Designing a minibinder against 4-carboxymuconolactone decarboxylase

The target is a bacterial 4-carboxymuconolactone decarboxylase.

Target sequence: MIKDENDPLRERTARGVAVYAETFGVPPADLPGVFAGRVGERFAREAVLAAGGPAWNDPALDDRSRSVAVVTALICAGVRGDRLTAHLRRAVRAGLDQPALEVLTVLLSLYVGQARTSPAAEEIHHFFRTDAPTAPARSHGES

Starting binder sequence: SEELEEVREKREMMMELFDVVEEVLEREYEDKIEEVEERAEDGDIDEDEDEEEIEEIEEEYEKAMQSISRNRKKALKKFEELEEEIEEQSQ

This is the structural model for those sequences.
Amino acid sequence: MIKDENDPLRERTARGVAVYAETFGVPPADLPGVFAGRVGERFAREAVLAAGGPAWNDPALDDRSRSVAVVTALICAGVRGDRLTAHLRRAVRAGLDQPALEVLTVLLSLYVGQARTSPAAEEIHHFFRTDAPTAPARSHGES
Amino acid sequence: SEELEEVREKREMMMELFDVVEEVLEREYEDKIEEVEERAEDGDIDEDEDEEEIEEIEEEYEKAMQSISRNRKKALKKFEELEEEIEEQSQ
Repeated sequence: MIKDENDPLRERTARGVAVYAETFGVPPADLPGVFAGRVGERFAREAVLAAGGPAWNDPALDDRSRSVAVVTALICAGVRGDRLTAHLRRAVRAGLDQPALEVLTVLLSLYVGQARTSPAAEEIHHFFRTDAPTAPARSHGES
Repeated sequence: SEELEEVREKREMMMELFDVVEEVLEREYEDKIEEVEERAEDGDIDEDEDEEEIEEIEEEYEKAMQSISRNRKKALKKFEELEEEIEEQSQ
């Protein structure tokens, strides 16, 4: 399938590996087993290819805008816990601060209601009291 | 059989993913080495700091390569066991 070093599909896959290793908080060496073990091989392969495509990599959206969109989708879908927290960390690295995320929940409550957004606001408030302490130095251009 | 062909397809998907991960690890290693050498050339770190950082990067790379080798073997063992189970059920 992939036959040379500059194959666009191979580069897309590599970018997707990096996205999911960061999302799961695991070294890239552990990603194939961890991801496929949780969601199955077919889903993991397709998810990696999707993450390596324009969704996370096209400059038409910047990282801040991507994080707003992803956090919005998670809140509106009722996703909580570690998956939401992982993307809150990504959002902070992309430049979203606590006031911005709080205003986002207020904005979303106008469209999907407080029953959906109040649990997310609670988790965001908790995140900034407990999980956002030491902005780890990891995001300073390490590859 | 159709079941065996499906398992073999899944194994191939996983082996391709492991191959890409190895390339990611090698690229990260090369980038980190290059970054340290540029800082040493610019005078941002001295010779002792240069050696220490390179040694740490090499150790991390060796550990990561050992980990992916172990993870690949573990995955292959799982696929081998599944193939044997399917073959035994068809006897």

All structures and effects described here come from computation, and none has been confirmed by experiment.

What does M13I/M14L/L82Q do to the starting binder? The predicted effect is strongly positive, and this mutant becomes the baseline. In the binder's first helix, M13 rested on target R45, whereas I13 also reaches E41 and R42, perhaps suiting the hydrocarbon stems of these charged residues. L14 keeps target P32 but gives up A36 and E41. Position 82, in the second helix, makes no lasting contact either way. No swap can be credited alone.

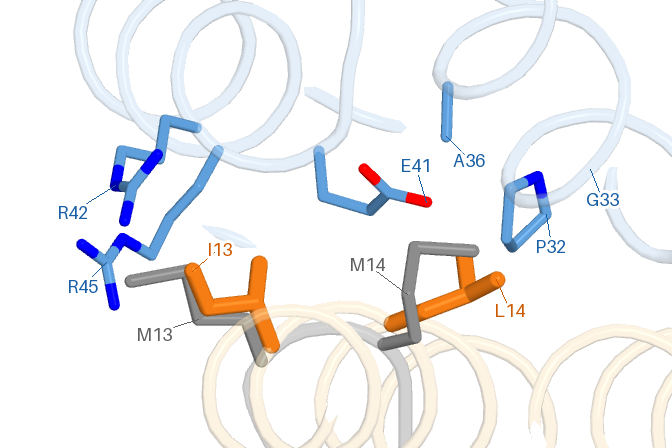
M14L and M13I near target P32, E41, R42 and R45, with old side chains gray, new ones orange and target residues blue. Dashes in these pictures mark polar contacts in a single prediction; the discussion ignores those that don't recur across predictions.

How does K10Y/L14Y/F79M compare with that baseline? Predicted binding is sharply reduced, with no reliable bound arrangement. Binder K10 lay against target E41, L14 against P32, and F79 only grazed E41. Two rigid rings may fit poorly here, though that is a guess.

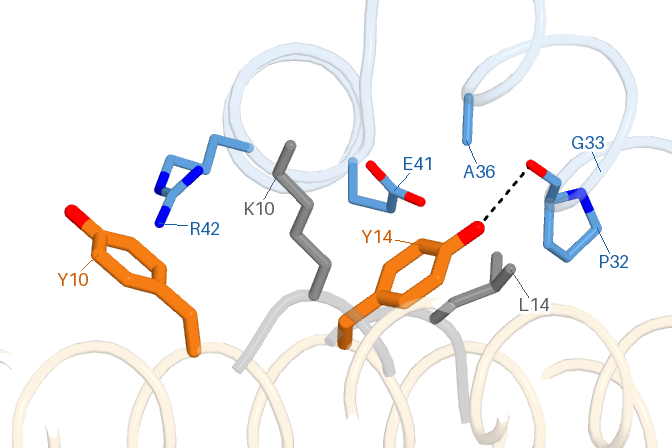
L14Y and K10Y beside target P32, A36, E41 and R42.

What about I13Y/R27H/F79A? It is expected to reduce affinity greatly, and the binder's placement becomes uncertain. The swaps replace the isoleucine lying across target E41, R42 and R45, and the arginine paired with target E11. Shorter, mostly neutral histidine would probably not sustain that salt bridge.

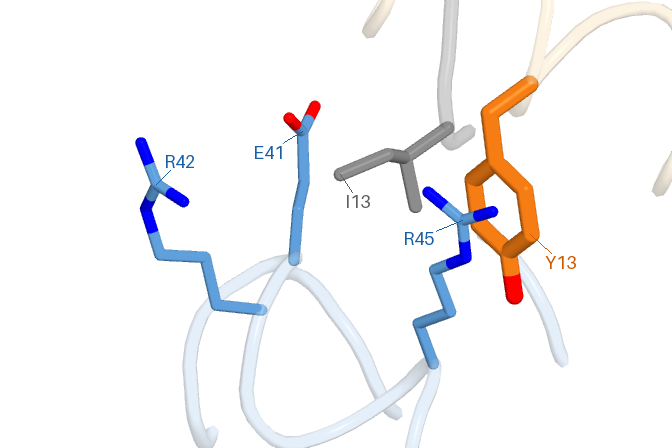
I13Y beside target E41, R42 and R45.

What follows from L17A/F18S/V21F? The predicted effect is strongly negative, leaving no trustworthy complex. All three original side chains met target P32, whose ring offers a nonpolar surface. Shrinking two and enlarging the third plausibly spoils the fit around it.

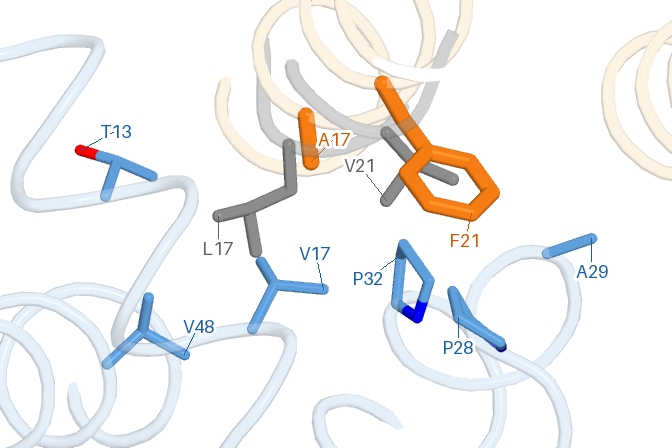
V21F and L17A, overlaid on the baseline's pose, near target V17, P28, P32 and V48.

How does the binder respond to L14N/E16K/E23K? Predicted binding falls steeply, and no dependable pose emerges. Binder E16 had no persistent partner, but L14 covered target P32 and E23 paired with target R10. A polar amide by the proline, or a positive charge facing the arginine, could be responsible.

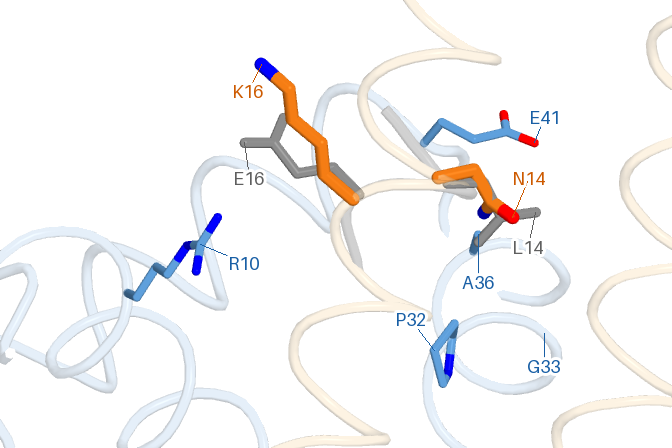
L14N and E16K with target R10, P32 and E41.

Where does L14F/I68V lead? It is predicted to diminish binding. F14 keeps target P32 and adds A36 and E41, while V68, in the second helix, sits more firmly on target A29. Binder V20 and V24 pick up target V17 as V21 loses it. These mostly richer contacts do not explain the decline.

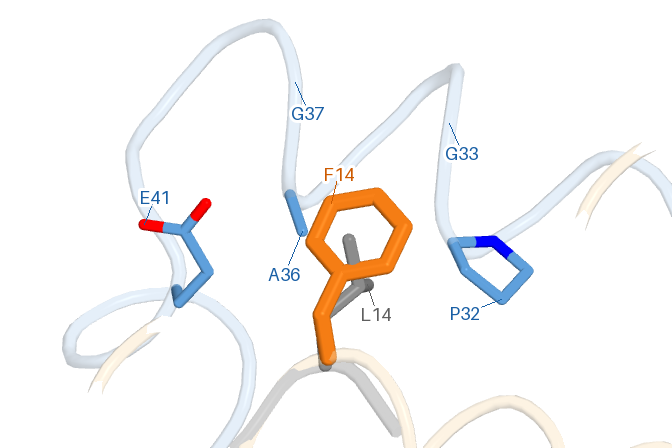
L14F beside target P32, A36 and E41.

What is the effect of E6V/L14T/F79L? Predicted binding is reduced. V6 cannot form the salt bridge that E6 made with target R42, and the shorter, more polar T14 leaves target P32 and merely brushes E41. Position 79 stays marginal, so the other two swaps are the likelier causes.

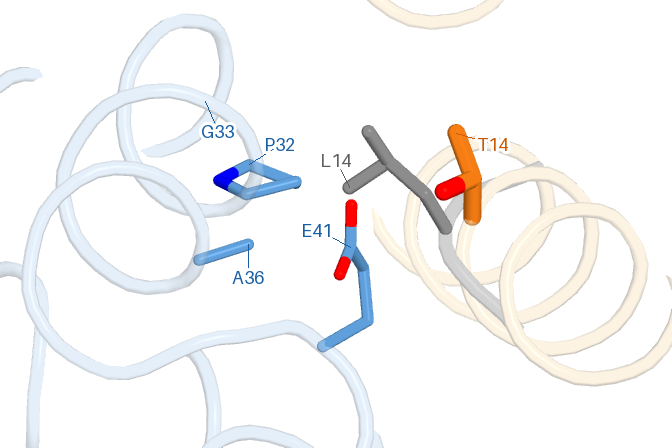
L14T near target P32, A36 and E41.

And E6L/D19L? This pair is expected to reduce affinity. L6 only skims target R42, and position 19 loses a faint contact with target R10. The missing salt bridge at position 6 seems the larger loss, although removing two acids also makes the binder less complementary to these arginines generally.

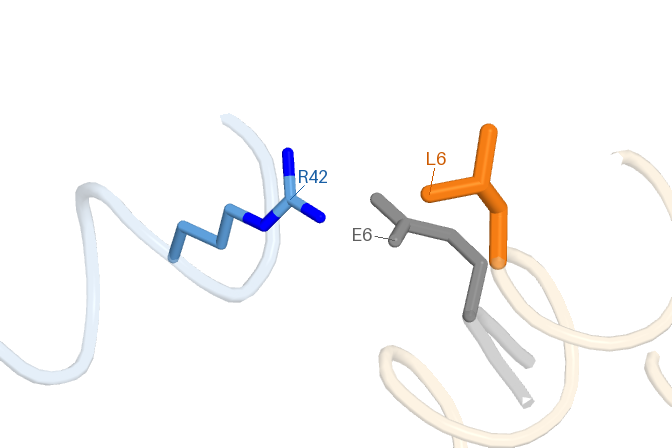
E6L beside target R42.

How does E6A/L14V fare? The predicted effect is negative. A6 has no lasting hold on the target, so the bridge to R42 disappears again. V14, a carbon shorter than leucine, lies on target E41 instead of P32. Either change could matter.

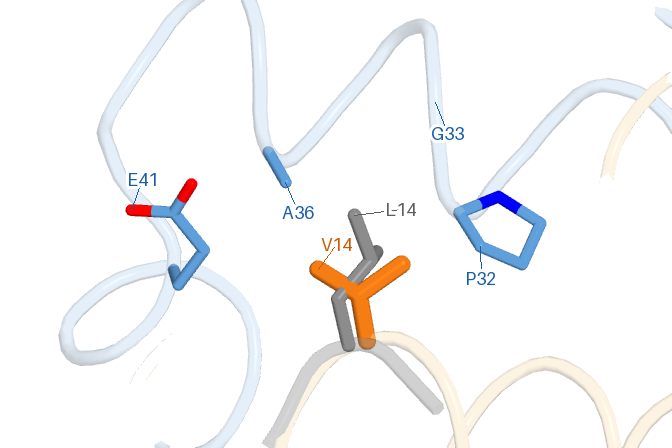
L14V near target P32, A36 and E41.

What happens with E16Y/V21F/S67W? It is predicted to diminish binding severely, without a credible docked structure. Binder E16 and S67 had little contact, but V21 nestled among target V17, P28 and P32. Both mutants carrying F21 lose their pose, which suggests crowding, though neither tests it alone.

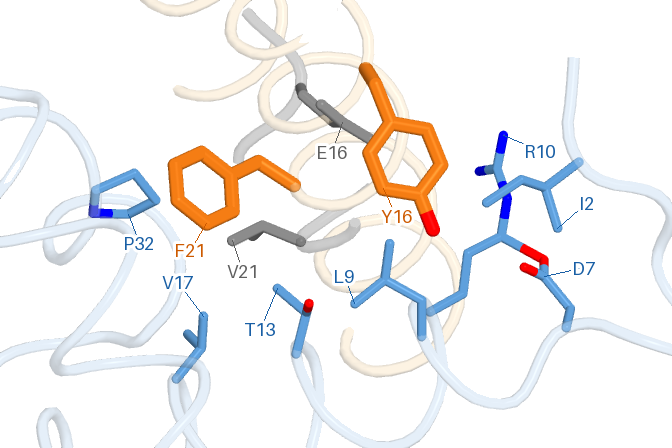
V21F and E16Y with target R10, T13, V17 and P32.

What does L17V/V20A/A64V bring? Predicted binding is greatly reduced. V17 in the binder still meets target P32, while A20 keeps target T13 but loses R10 and A14. Position 64 still just grazes target A29. Such modest changes hardly explain the size of the drop, though two smaller side chains may loosen the packing.

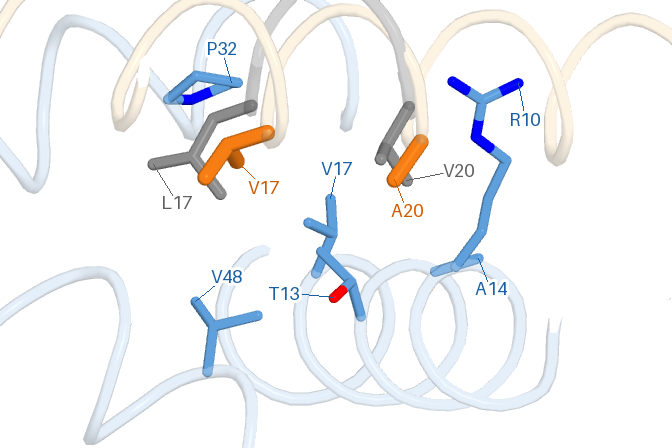
V20A and L17V near target R10, T13, A14 and P32.

How about L14V/D19T? The predicted effect is negative. V14 again trades target P32 for E41, T19 loses the slight touch on target R10, and binder V21 slips off target V17. Binder E6 is intact this time, strengthening the suspicion that valine is too short at position 14.

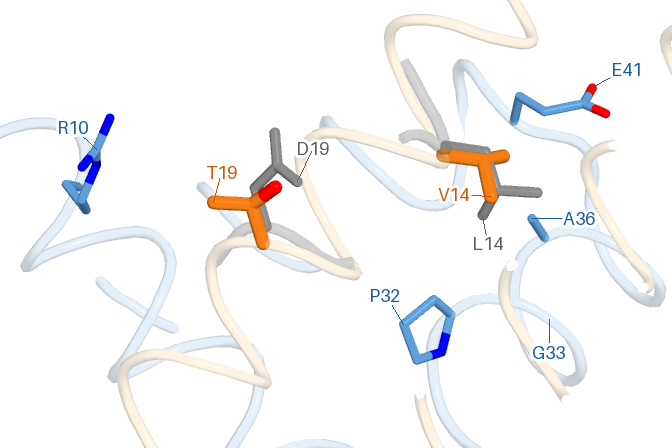
L14V and D19T with target R10, P32 and E41.

What changes with L14I/E23D? Predicted binding is essentially unchanged, and the baseline stays. I14 reaches target P32 as leucine did, D23 preserves the salt bridge to target R10, and binder D19 gains a backbone hydrogen bond with that arginine. Isoleucine branches like valine, so length appears to matter more than branching here.

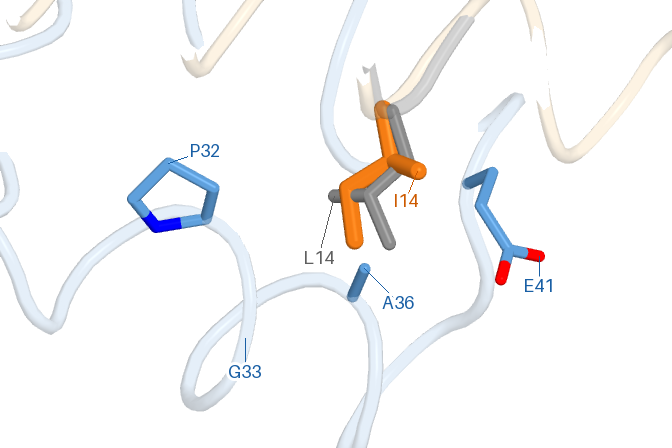
L14I beside target P32, A36 and E41.

What comes of E6D/F18Y/V20A? It is expected to enhance affinity and becomes the new baseline. D6 retains the bridge to target R42, and Y18 stays on P32. A20 drops target R10 but holds T13 and A14. Meanwhile, binder L17 gains target V48 and E23 settles against R10 and A14, perhaps because alanine lets the helix reseat. V20A therefore is not harmful in every setting, despite its earlier showing.

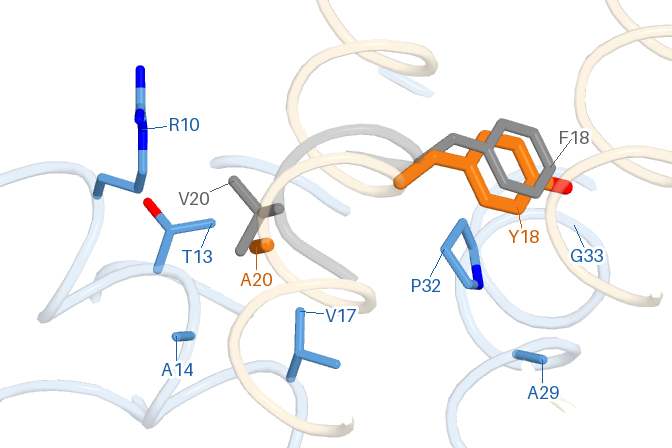
V20A and F18Y near target T13, A14, P32 and G33.

Against this baseline, how does V21A/E23I do? Predicted binding is improved, and the mutant takes over as the baseline. A21 keeps target P32 while releasing P28. I23 lies on target R10 and A14 as glutamate did, now with a wholly nonpolar side chain. Binder Y18 gains a hydrogen bond to the backbone of target G33, possibly because the smaller residue at 21 allows a closer approach.

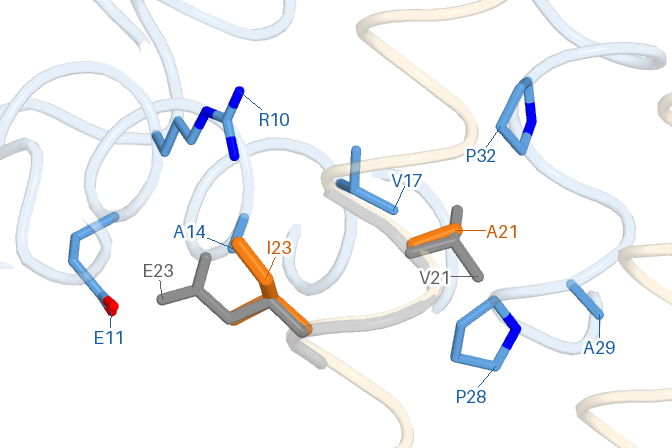
E23I and V21A near target R10, A14, P28 and P32.

What does L17H/I23L/V24A do? Predicted binding is about the same, so these swaps are not kept. H17 adds target A44 and R45 to P32 and V48, and L23 adds target E11. However, A24 retains only target A14, losing V17, A18 and P28, and the hydrogen bond from binder Y18 disappears. Gains and losses may cancel.

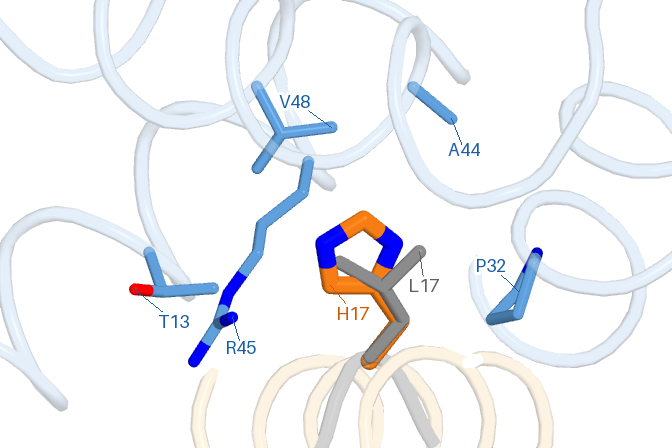
L17H among target P32, A44, R45 and V48.

What is the result of K10R/V24T/S67A? The predicted effect is roughly neutral, leaving the baseline in place. R10 in the binder forms a salt bridge with target E41 but remains near the like charge of R42. T24 hydrogen-bonds to the backbone of target A14 while still covering V17, A18 and P28, and position 67 remains peripheral. The new polar bonds may only repay the cost of shedding water.

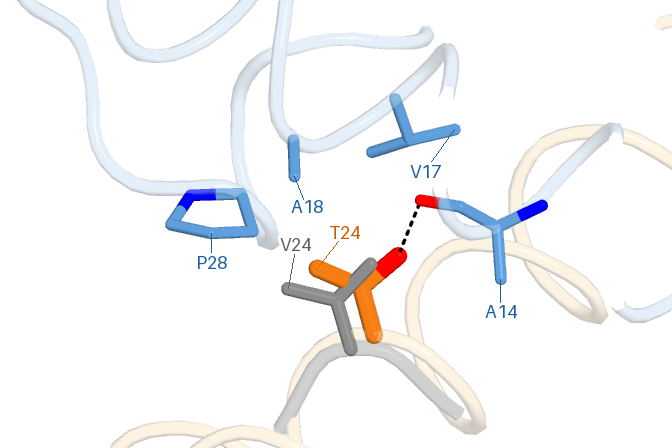
V24T beside target A14, V17, A18 and P28.

How does L14M/A20Y turn out? It is expected to reduce affinity. M14 adds target A36 and E41 to P32, Y20 exchanges target A14 for R10, and binder Y18 loses its bond to G33. The bulkier side chains may hold the helix slightly away from the target.

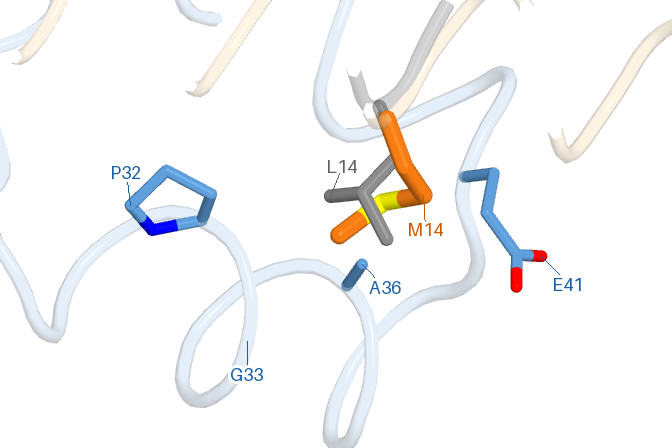
L14M near target P32, A36 and E41.

The best design overall carries E6D/M13I/M14L/F18Y/V20A/V21A/E23I/L82Q. Its modelled interface is confident, and its predicted binding is greatly improved over the start.

Final binder sequence: SEELEDVREKREILMELYDAAEIVLEREYEDKIEEVEERAEDGDIDEDEDEEEIEEIEEEYEKAMQSISRNRKKALKKFEEQEEEIEEQSQ

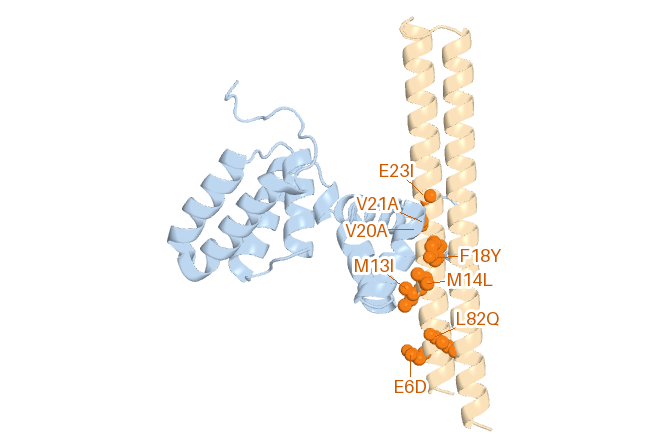
The final complex, with the target pale blue, the binder pale orange and side chains that differ from the start as orange spheres.

What, then, does this target want? Since swaps always came in groups, preferences at single positions are inferences. The predictions favor a first helix that surrounds target P32 with leucine or isoleucine at binder position 14, leucine at 17, tyrosine at 18 and alanine at 21. Further along, they favor alanine at 20 against target T13 and A14, isoleucine at 23 on R10 and A14, and valine or threonine at 24 over V17, A18 and P28, with binder L25 also on P28. Isoleucine at 13 suits the stems of target E41, R42 and R45.

Around this core, the predictions favor an acid at binder position 6 facing target R42. The final model also pairs binder E9 with R42, E16 with R45 and R27 with E11, while K10 rests on target E41. From the second helix, I68 packs against target A29, and N71 hydrogen-bonds to A29 and D30.

The predictions argue against removing the charge at binder position 6, using shorter, polar or aromatic residues or methionine at 14, and placing large rings at 20 or 21. They also warn against judging by contact alone, since several mutants touch more of the target without any gain in predicted binding.